# Substitutions in a minibinder against NADH-quinone oxidoreductase subunit F

The target was NADH-quinone oxidoreductase subunit F from *Candidatus* Hakubella thermalkaliphila.

Target sequence: MESIKEAENKTCQVQKSLEFFSHFLQDKMCGKCLPCMYGTEQIIEILQKLIQGEGEENDTHLLRLISSGLEETVRCKHGRDAAAVLTSSLLFEEQYQEHWEEKRCSSRVSFQ

Starting binder sequence: NSKESNMKRAREKLKMMLEAVLEHDEERVSPELAREMREALRDGRIDRLSNEEFKRVARRYIERLEKVPFSEEMSAMRRLFVRFMNFLLN

This is the structural model for those sequences.
Amino acid sequence: MESIKEAENKTCQVQKSLEFFSHFLQDKMCGKCLPCMYGTEQIIEILQKLIQGEGEENDTHLLRLISSGLEETVRCKHGRDAAAVLTSSLLFEEQYQEHWEEKRCSSRVSFQ
Amino acid sequence: NSKESNMKRAREKLKMMLEAVLEHDEERVSPELAREMREALRDGRIDRLSNEEFKRVARRYIERLEKVPFSEEMSAMRRLFVRFMNFLLN
């Protein structure tokens, strides 16, 4: 019998999203889409709270509301594509839940 | 707890929305409404409202802003704002 060490070096989806939107805010956003600009700032704020251990149960729901809202309202293709990135990230529900519920990161990227 | 955190977020989002209206579409609101929004943003007034008072004020702004003939971009912003506030206030 052998123990198979599970490869836990998985990307922290919360951190990955924060890095994506931080670069998006600085480099990719067109600047002419108000909901995209304000939505991105809200996304970054929530993601930062999650990785700082200040996250709350509603944070994942808020992120879902923002991403779907942006997909429905943003006219800029870049903004809609960015919202889809967040939507895909949120499929990793367990990673988001452990950040707000347990203040823990299985990938050992947050809270280090 | 999450209800108090929701109220803190809702206050920040209301302030952001009012600031966006004044910055981008002020000419689309009446001068009276614009003055009210500026007064609401002064001196931390929104933050000093009780939760009950804040909910009434926020819901009234949602109703009043819905009637404003915003530009396309601010109309999209309003839809996002309303979606966010409806979740936070309930």
């Amino acid at each position: 019998m052998e123990s198979i060490k599970e490869a836990e070096n998985k990307t922290c989806q919360v951190q990955k999203s924060l890095e994506f939107f931080s670069h998006f805010l600085q480099d990719k956003m067109c600047g002419k889409c108000l909901p995209c600009m304000y939505g991105t700032e809200q996304i970054i704020e929530i993601l930062q709270k999650l990785i700082q251990g200040e996250g709350e149960e509603n944070d994942t729901h808020l992120l879902r509301l923002i991403s779907s809202g942006l997909e429905e309202t943003v006219r800029c293709k870049h903004g809609r594509d960015a919202a889809a990135v967040l939507t895909s990230s949120l499929l990793f529900e367990e990673q988001y839940q452990e950040h707000w519920e347990e203040k823990r990161c299985s990938s050992r990227v947050s809270f280090q | 707890n999450s209800k108090e955190s929701n109220m803190k977020r809702a206050r920040e989002k209301l302030k952001m929305m009012l600031e966006a209206v004044l910055e981008h579409d002020e000419e689309r609101v009446s001068p009276e409404l614009a003055r009210e929004m500026r007064e609401a943003l002064r001196d931390g007034r929104i933050d000093r409202l009780s939760n009950e008072e804040f909910k009434r004020v926020a819901r009234r702004y949602i109703e009043r802003l819905e009637k404003v003939p915003f530009s396309e971009e601010m109309s999209a912003m309003r839809r996002l704002f309303v979606r966010f506030m409806n979740f936070l206030l309930n």

All structures and binding outcomes described here were computational predictions, not measurements.

## Ala76 to Gln

The predicted affinity conferred by Ala76 to Gln, in binder helix 4, roughly equalled that of the starting design, which remained the incumbent (the best design so far). Alanine had packed against target Pro35 and Thr73. Glutamine kept both contacts and added a hydrogen bond to the Thr73 backbone. Elsewhere, binder Arg9 gained a salt bridge to target Glu45, while binder Ser5 lost its hydrogen bond to target Glu56.

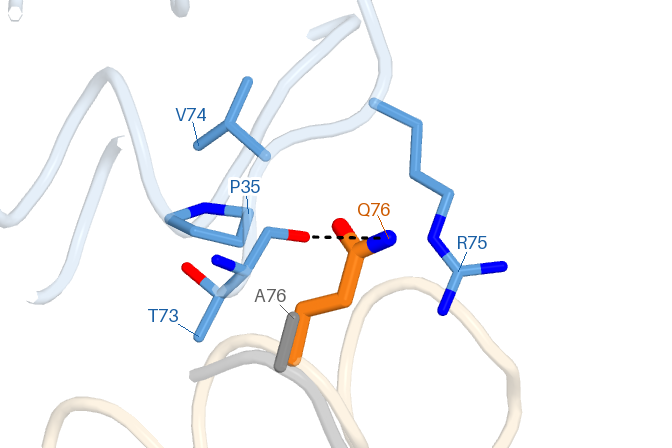
Ala76 to Gln, with the old side chain in gray, the new one in orange and target Pro35, Thr73, Val74 and Arg75 in blue. Here and below, any dashes link polar atoms that lie close in one sampled model; a bond that most other predictions lack is treated as absent in the text.

## Leu80 to Phe

Leu80 to Phe was predicted to be neutral and was not retained. In helix 4, leucine had rested on target Gly69, and the larger ring also reached Gly39, Ile66 and Leu70. The two glycines probably left room for it. Possibly offsetting this, binder Glu12 approached the like-charged target Glu45, and binder Ser5 and Arg79 lost their contacts with target Glu56 and Thr73, respectively.

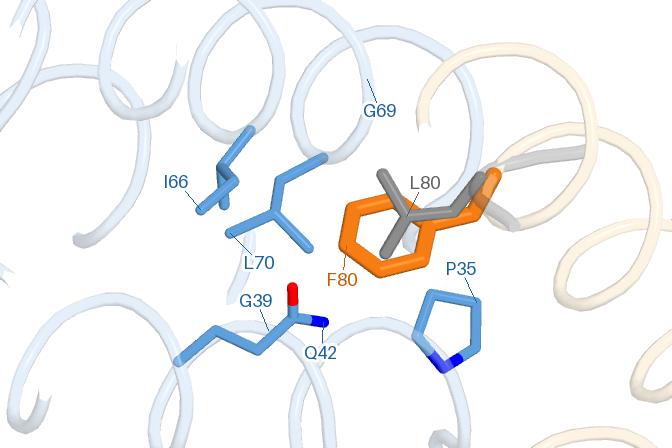
Leu80 to Phe, with target Pro35, Gly39, Gln42, Ile66, Gly69 and Leu70.

## Glu23 to Leu

With Glu23 to Leu, modelled binding was about equal to that of the incumbent, which stayed in place. This helix 1 glutamate had only grazed target Tyr38, and leucine made no lasting contact. The position appeared too peripheral for a hydrophobic side chain to help.

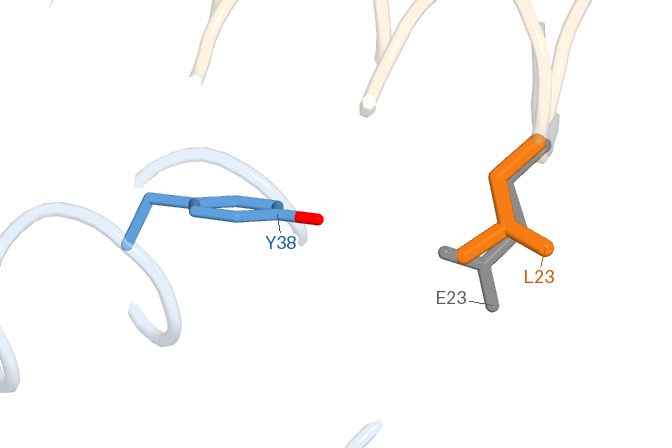
Glu23 to Leu, with target Tyr38.

## Ser2 to Ile

The affinity expected from Ser2 to Ile approximately matched the incumbent's, and serine was kept. At the start of helix 1, serine had brushed target Glu56 and Asn58, whereas isoleucine packed against Glu57. These polar neighbours probably offered little hydrophobic surface to bury.

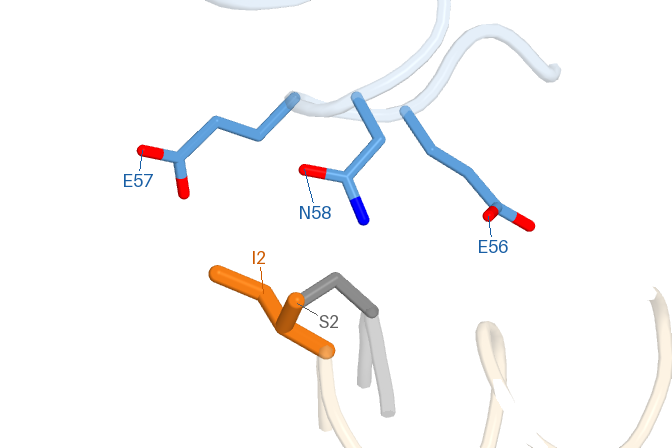
Ser2 to Ile, with target Glu56, Glu57 and Asn58.

## Glu73 to Tyr

Glu73 to Tyr gave a predicted loss and was discarded. The helix 4 glutamate had packed on target Leu34, presumably through the nonpolar part of its side chain. With tyrosine, the complex could not be modelled confidently. A rigid ring may have fitted poorly there, although no reliable contacts were available to confirm this.

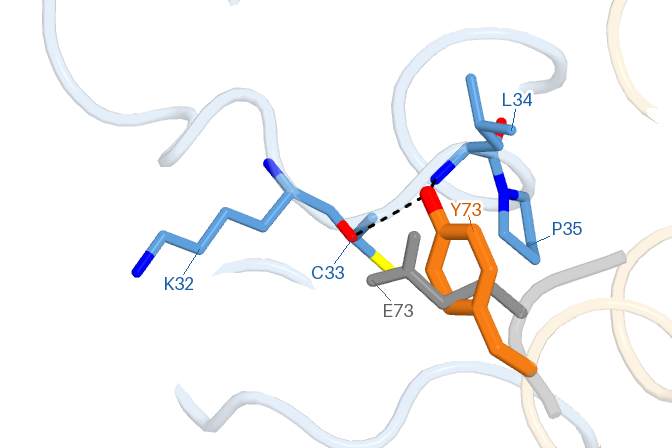
Glu73 to Tyr, with target Lys32, Cys33, Leu34 and Pro35.

## Lys3 to Ser

For Lys3 to Ser, the computed interface was about as favorable as the incumbent's, so lysine stayed. Neither side chain at this helix 1 position engaged the target consistently, which probably explained why removing the charge mattered so little.

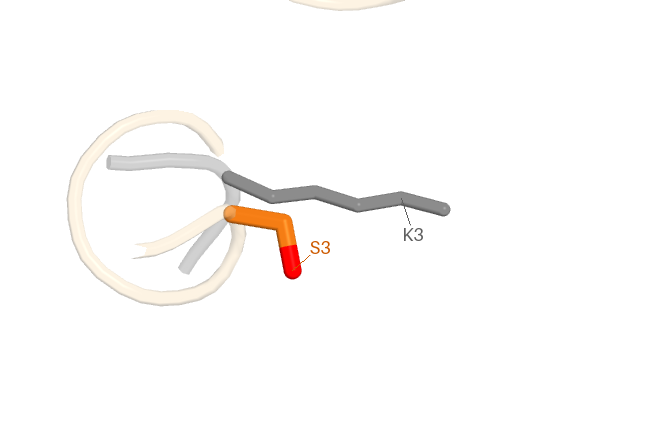
Lys3 to Ser, with no target residue near enough to be drawn.

## Phe84 to Arg

The predicted affinity conferred by Phe84 to Arg trailed that of the incumbent, and the substitution was dropped. From helix 4, phenylalanine had packed against target Gln42, Leu62 and Ile66. The arginine design had no dependable binding arrangement. Accommodating a long, charged side chain beside two aliphatic residues was plausibly costly.

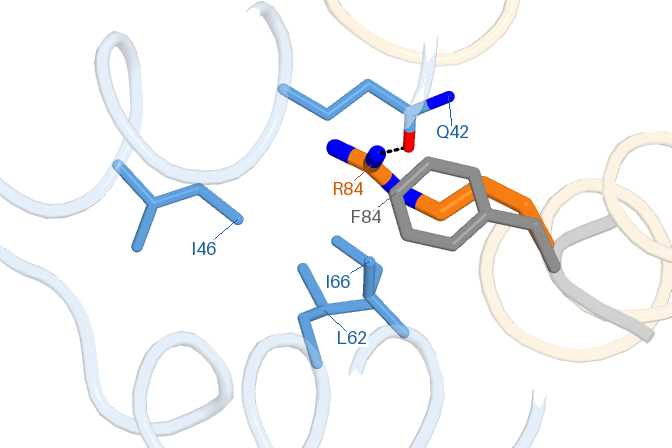
Phe84 to Arg, with target Gln42, Ile46, Leu62 and Ile66.

## Phe87 to Met

Phe87 to Met registered as a loss in predicted binding and was set aside. The helix 4 ring had lain against target Asn58, His61, Leu62 and Leu65, but with methionine the binder's placement became uncertain. Hydrophobicity alone seemed insufficient, perhaps because a flexible chain could not replace a broad, flat ring across this patch.

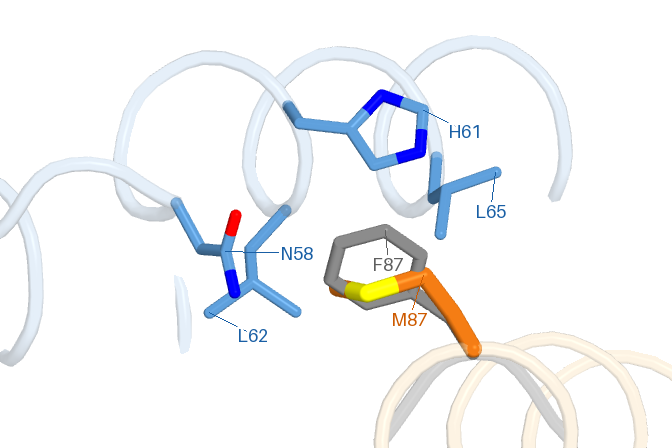
Phe87 to Met, with target Asn58, His61, Leu62 and Leu65.

## Arg83 to Gln

Modelled binding with Arg83 to Gln was essentially level with that of the incumbent, which was retained. This helix 4 arginine had formed a hydrogen bond to target Ser68, packed on Gly69 and made a salt bridge to Glu72. Glutamine only skimmed target Leu65, Gly69 and Glu72. The lost polar interactions may have been worth little because water could satisfy the same groups.

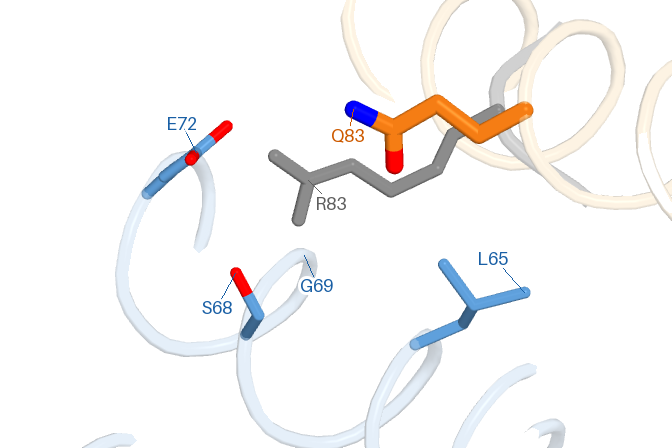
Arg83 to Gln, with target Leu65, Ser68, Gly69 and Glu72.

## Glu23 to His

The affinity computed for Glu23 to His was close to the incumbent's, and glutamate was again kept. Like leucine, histidine gave up the marginal contact with target Tyr38 and found no stable replacement. Three quite different side chains had thus performed alike, suggesting that this position contributed little.

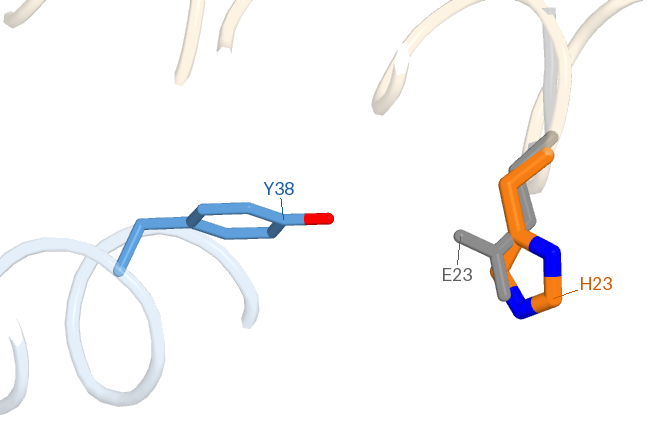
Glu23 to His, with target Tyr38.

## Leu88 to Phe

Leu88 to Phe was judged neutral in the predictions and was not carried forward. Both side chains packed from helix 4 onto target Leu62, so the added bulk reached no new partner. Binder Arg79 also lost its packing on target Thr73, with no evident cost.

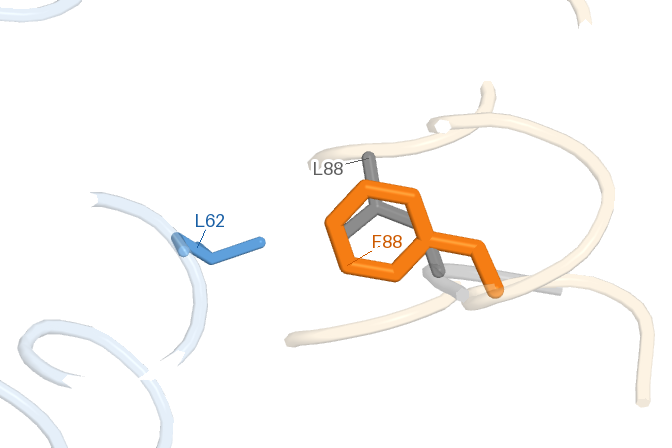
Leu88 to Phe, with target Leu62.

## Phe84 to Thr

With Phe84 to Thr, the modelled interface was far better than the incumbent's, and this design replaced it. Threonine gave up the ring's contacts with target Gln42, Leu62 and Ile66, and instead packed against and hydrogen-bonded to target Tyr38.

Helix 1 contacts changed as well. Binder Ser5 switched its hydrogen bond from target Glu56 to Lys49, binder Arg9 gained a salt bridge to target Glu45, and binder Lys13 formed a hydrogen bond to the target's Tyr38 backbone. In helix 4, Arg79 lost its packing on target Thr73. A small, uncharged side chain bearing a hydroxyl may have let the binder settle around Tyr38 in a way that the bulkier phenylalanine and arginine did not.

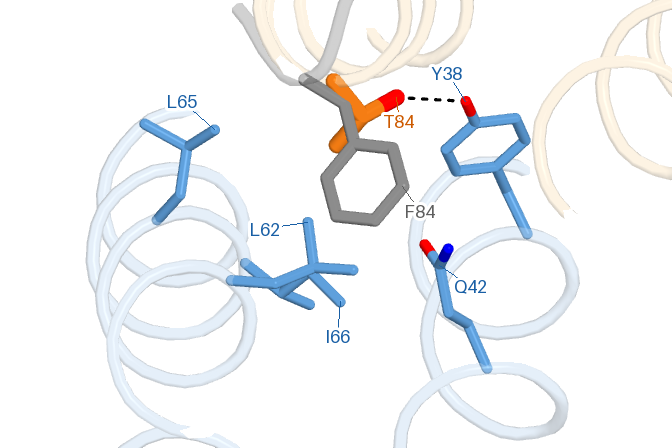
Phe84 to Thr, with target Tyr38, Gln42, Leu62, Leu65 and Ile66.

## Arg9 to Lys

The predicted affinity conferred by Arg9 to Lys fell far below that of the Thr84 incumbent, and arginine was kept. From helix 1, arginine had bridged both target Glu45 and Asp59 while packing on Leu62, despite the nearby positive charge of Lys49. Lysine preserved all of this except the Glu45 bridge, probably because its single amino group could not span two carboxylates as a guanidinium group could.

Binder Lys13 and Leu80 also lost their contacts with target Tyr38. New contacts from binder Lys13, Ala20 and Arg83, to target Gln42, Tyr38 and Ser68 respectively, evidently did not compensate.

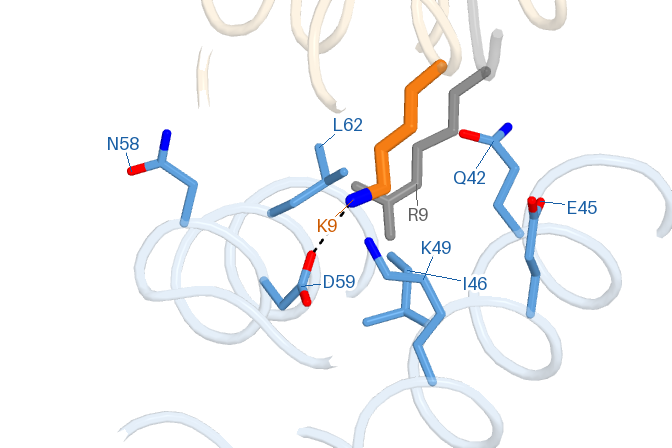
Arg9 to Lys, with target Gln42, Glu45, Ile46, Lys49, Asn58, Asp59 and Leu62.

## Met74 to Phe

Met74 to Phe produced a large predicted loss and was rejected. Methionine had packed from helix 4 onto target Leu34, whereas the phenylalanine design could not be positioned with confidence. As at neighbouring binder position 73, an aromatic ring may have been too bulky or rigid for this contact.

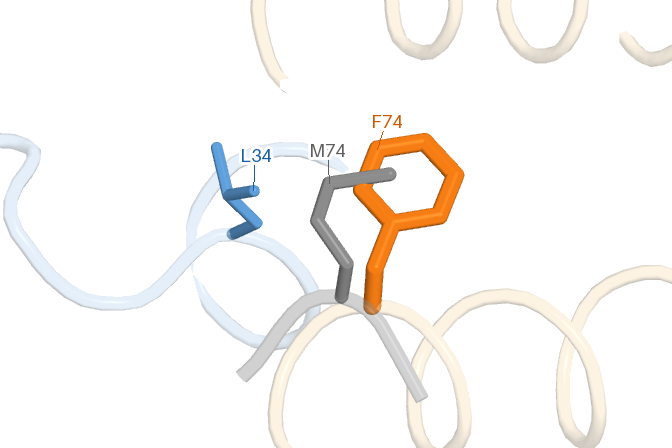
Met74 to Phe, with target Leu34.

## Ala76 to Gln in the Thr84 background

Computed binding with Ala76 to Gln, now made alongside Thr84, was better than the incumbent's, and this design became the new incumbent. Alanine had packed on target Pro35 and Thr73, while glutamine packed only on Thr73. The added packing lay elsewhere: binder Ser2 on target Asn58, binder Arg9 on target Gln42, and binder Arg79 on target Thr73.

The local contacts therefore did not explain the gain. Because the same substitution had been neutral alongside Phe84, its benefit seemed to depend on the arrangement adopted with Thr84.

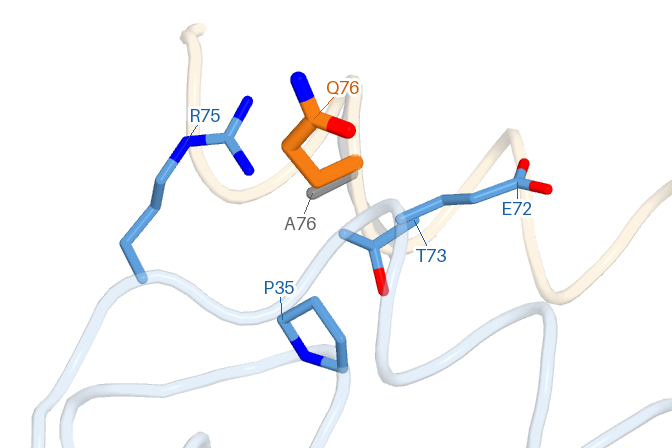
Ala76 to Gln, with target Pro35, Glu72, Thr73 and Arg75.

## Leu80 to Met

The affinity expected from Leu80 to Met was far below that of the incumbent, which was left unchanged. Leucine by then packed against target Pro35, Tyr38, Gly69 and Leu70, and no trustworthy complex emerged with methionine. Phenylalanine had been tolerated, albeit in the starting design, so the site may have needed a branched or ring-shaped side chain more than a linear, flexible one.

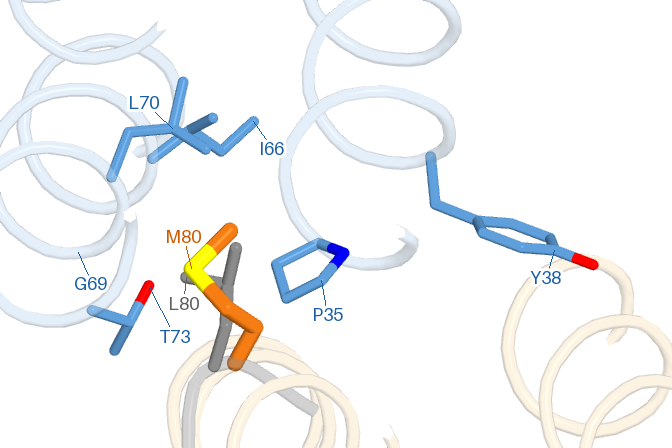
Leu80 to Met, with target Pro35, Tyr38, Ile66, Gly69, Leu70 and Thr73.

## Resulting design

The best design combined Phe84 to Thr with Ala76 to Gln. It was predicted to bind far better than the starting design, and its interface was modelled with confidence.

Final binder sequence: NSKESNMKRAREKLKMMLEAVLEHDEERVSPELAREMREALRDGRIDRLSNEEFKRVARRYIERLEKVPFSEEMSQMRRLFVRTMNFLLN

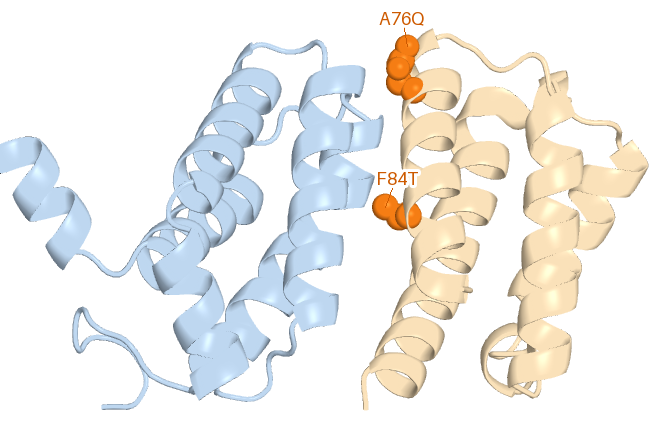
The whole final complex, with the target in pale blue, the binder in pale orange and the side chains that differ from the start as orange spheres.

## What the predictions favored against this target

Helices 1 and 4 of the binder carried the interface. Target Tyr38 was central, contacted by binder Lys13, Met16, Met77, Leu80, Phe81 and Thr84. The predictions favored small, hydroxyl-bearing threonine at binder position 84 and, in its presence, glutamine at 76. They also favored arginine at 9 to span target Glu45 and Asp59, leucine at 80 against target Pro35, Tyr38, Gly69 and Leu70, and an aromatic ring at 87 over target His61, Leu62 and Leu65. Beside target Leu34, the flexible binder residues Glu73 and Met74 were preferred.

The predictions disfavored aromatic rings at binder positions 73 and 74, arginine at 84, lysine at 9, and methionine at 80 or 87. Positions 2, 3, 23, 83 and 88 tolerated the substitutions tried in the starting design. Overall, side-chain shape and fit appeared to matter more than added bulk or hydrophobicity.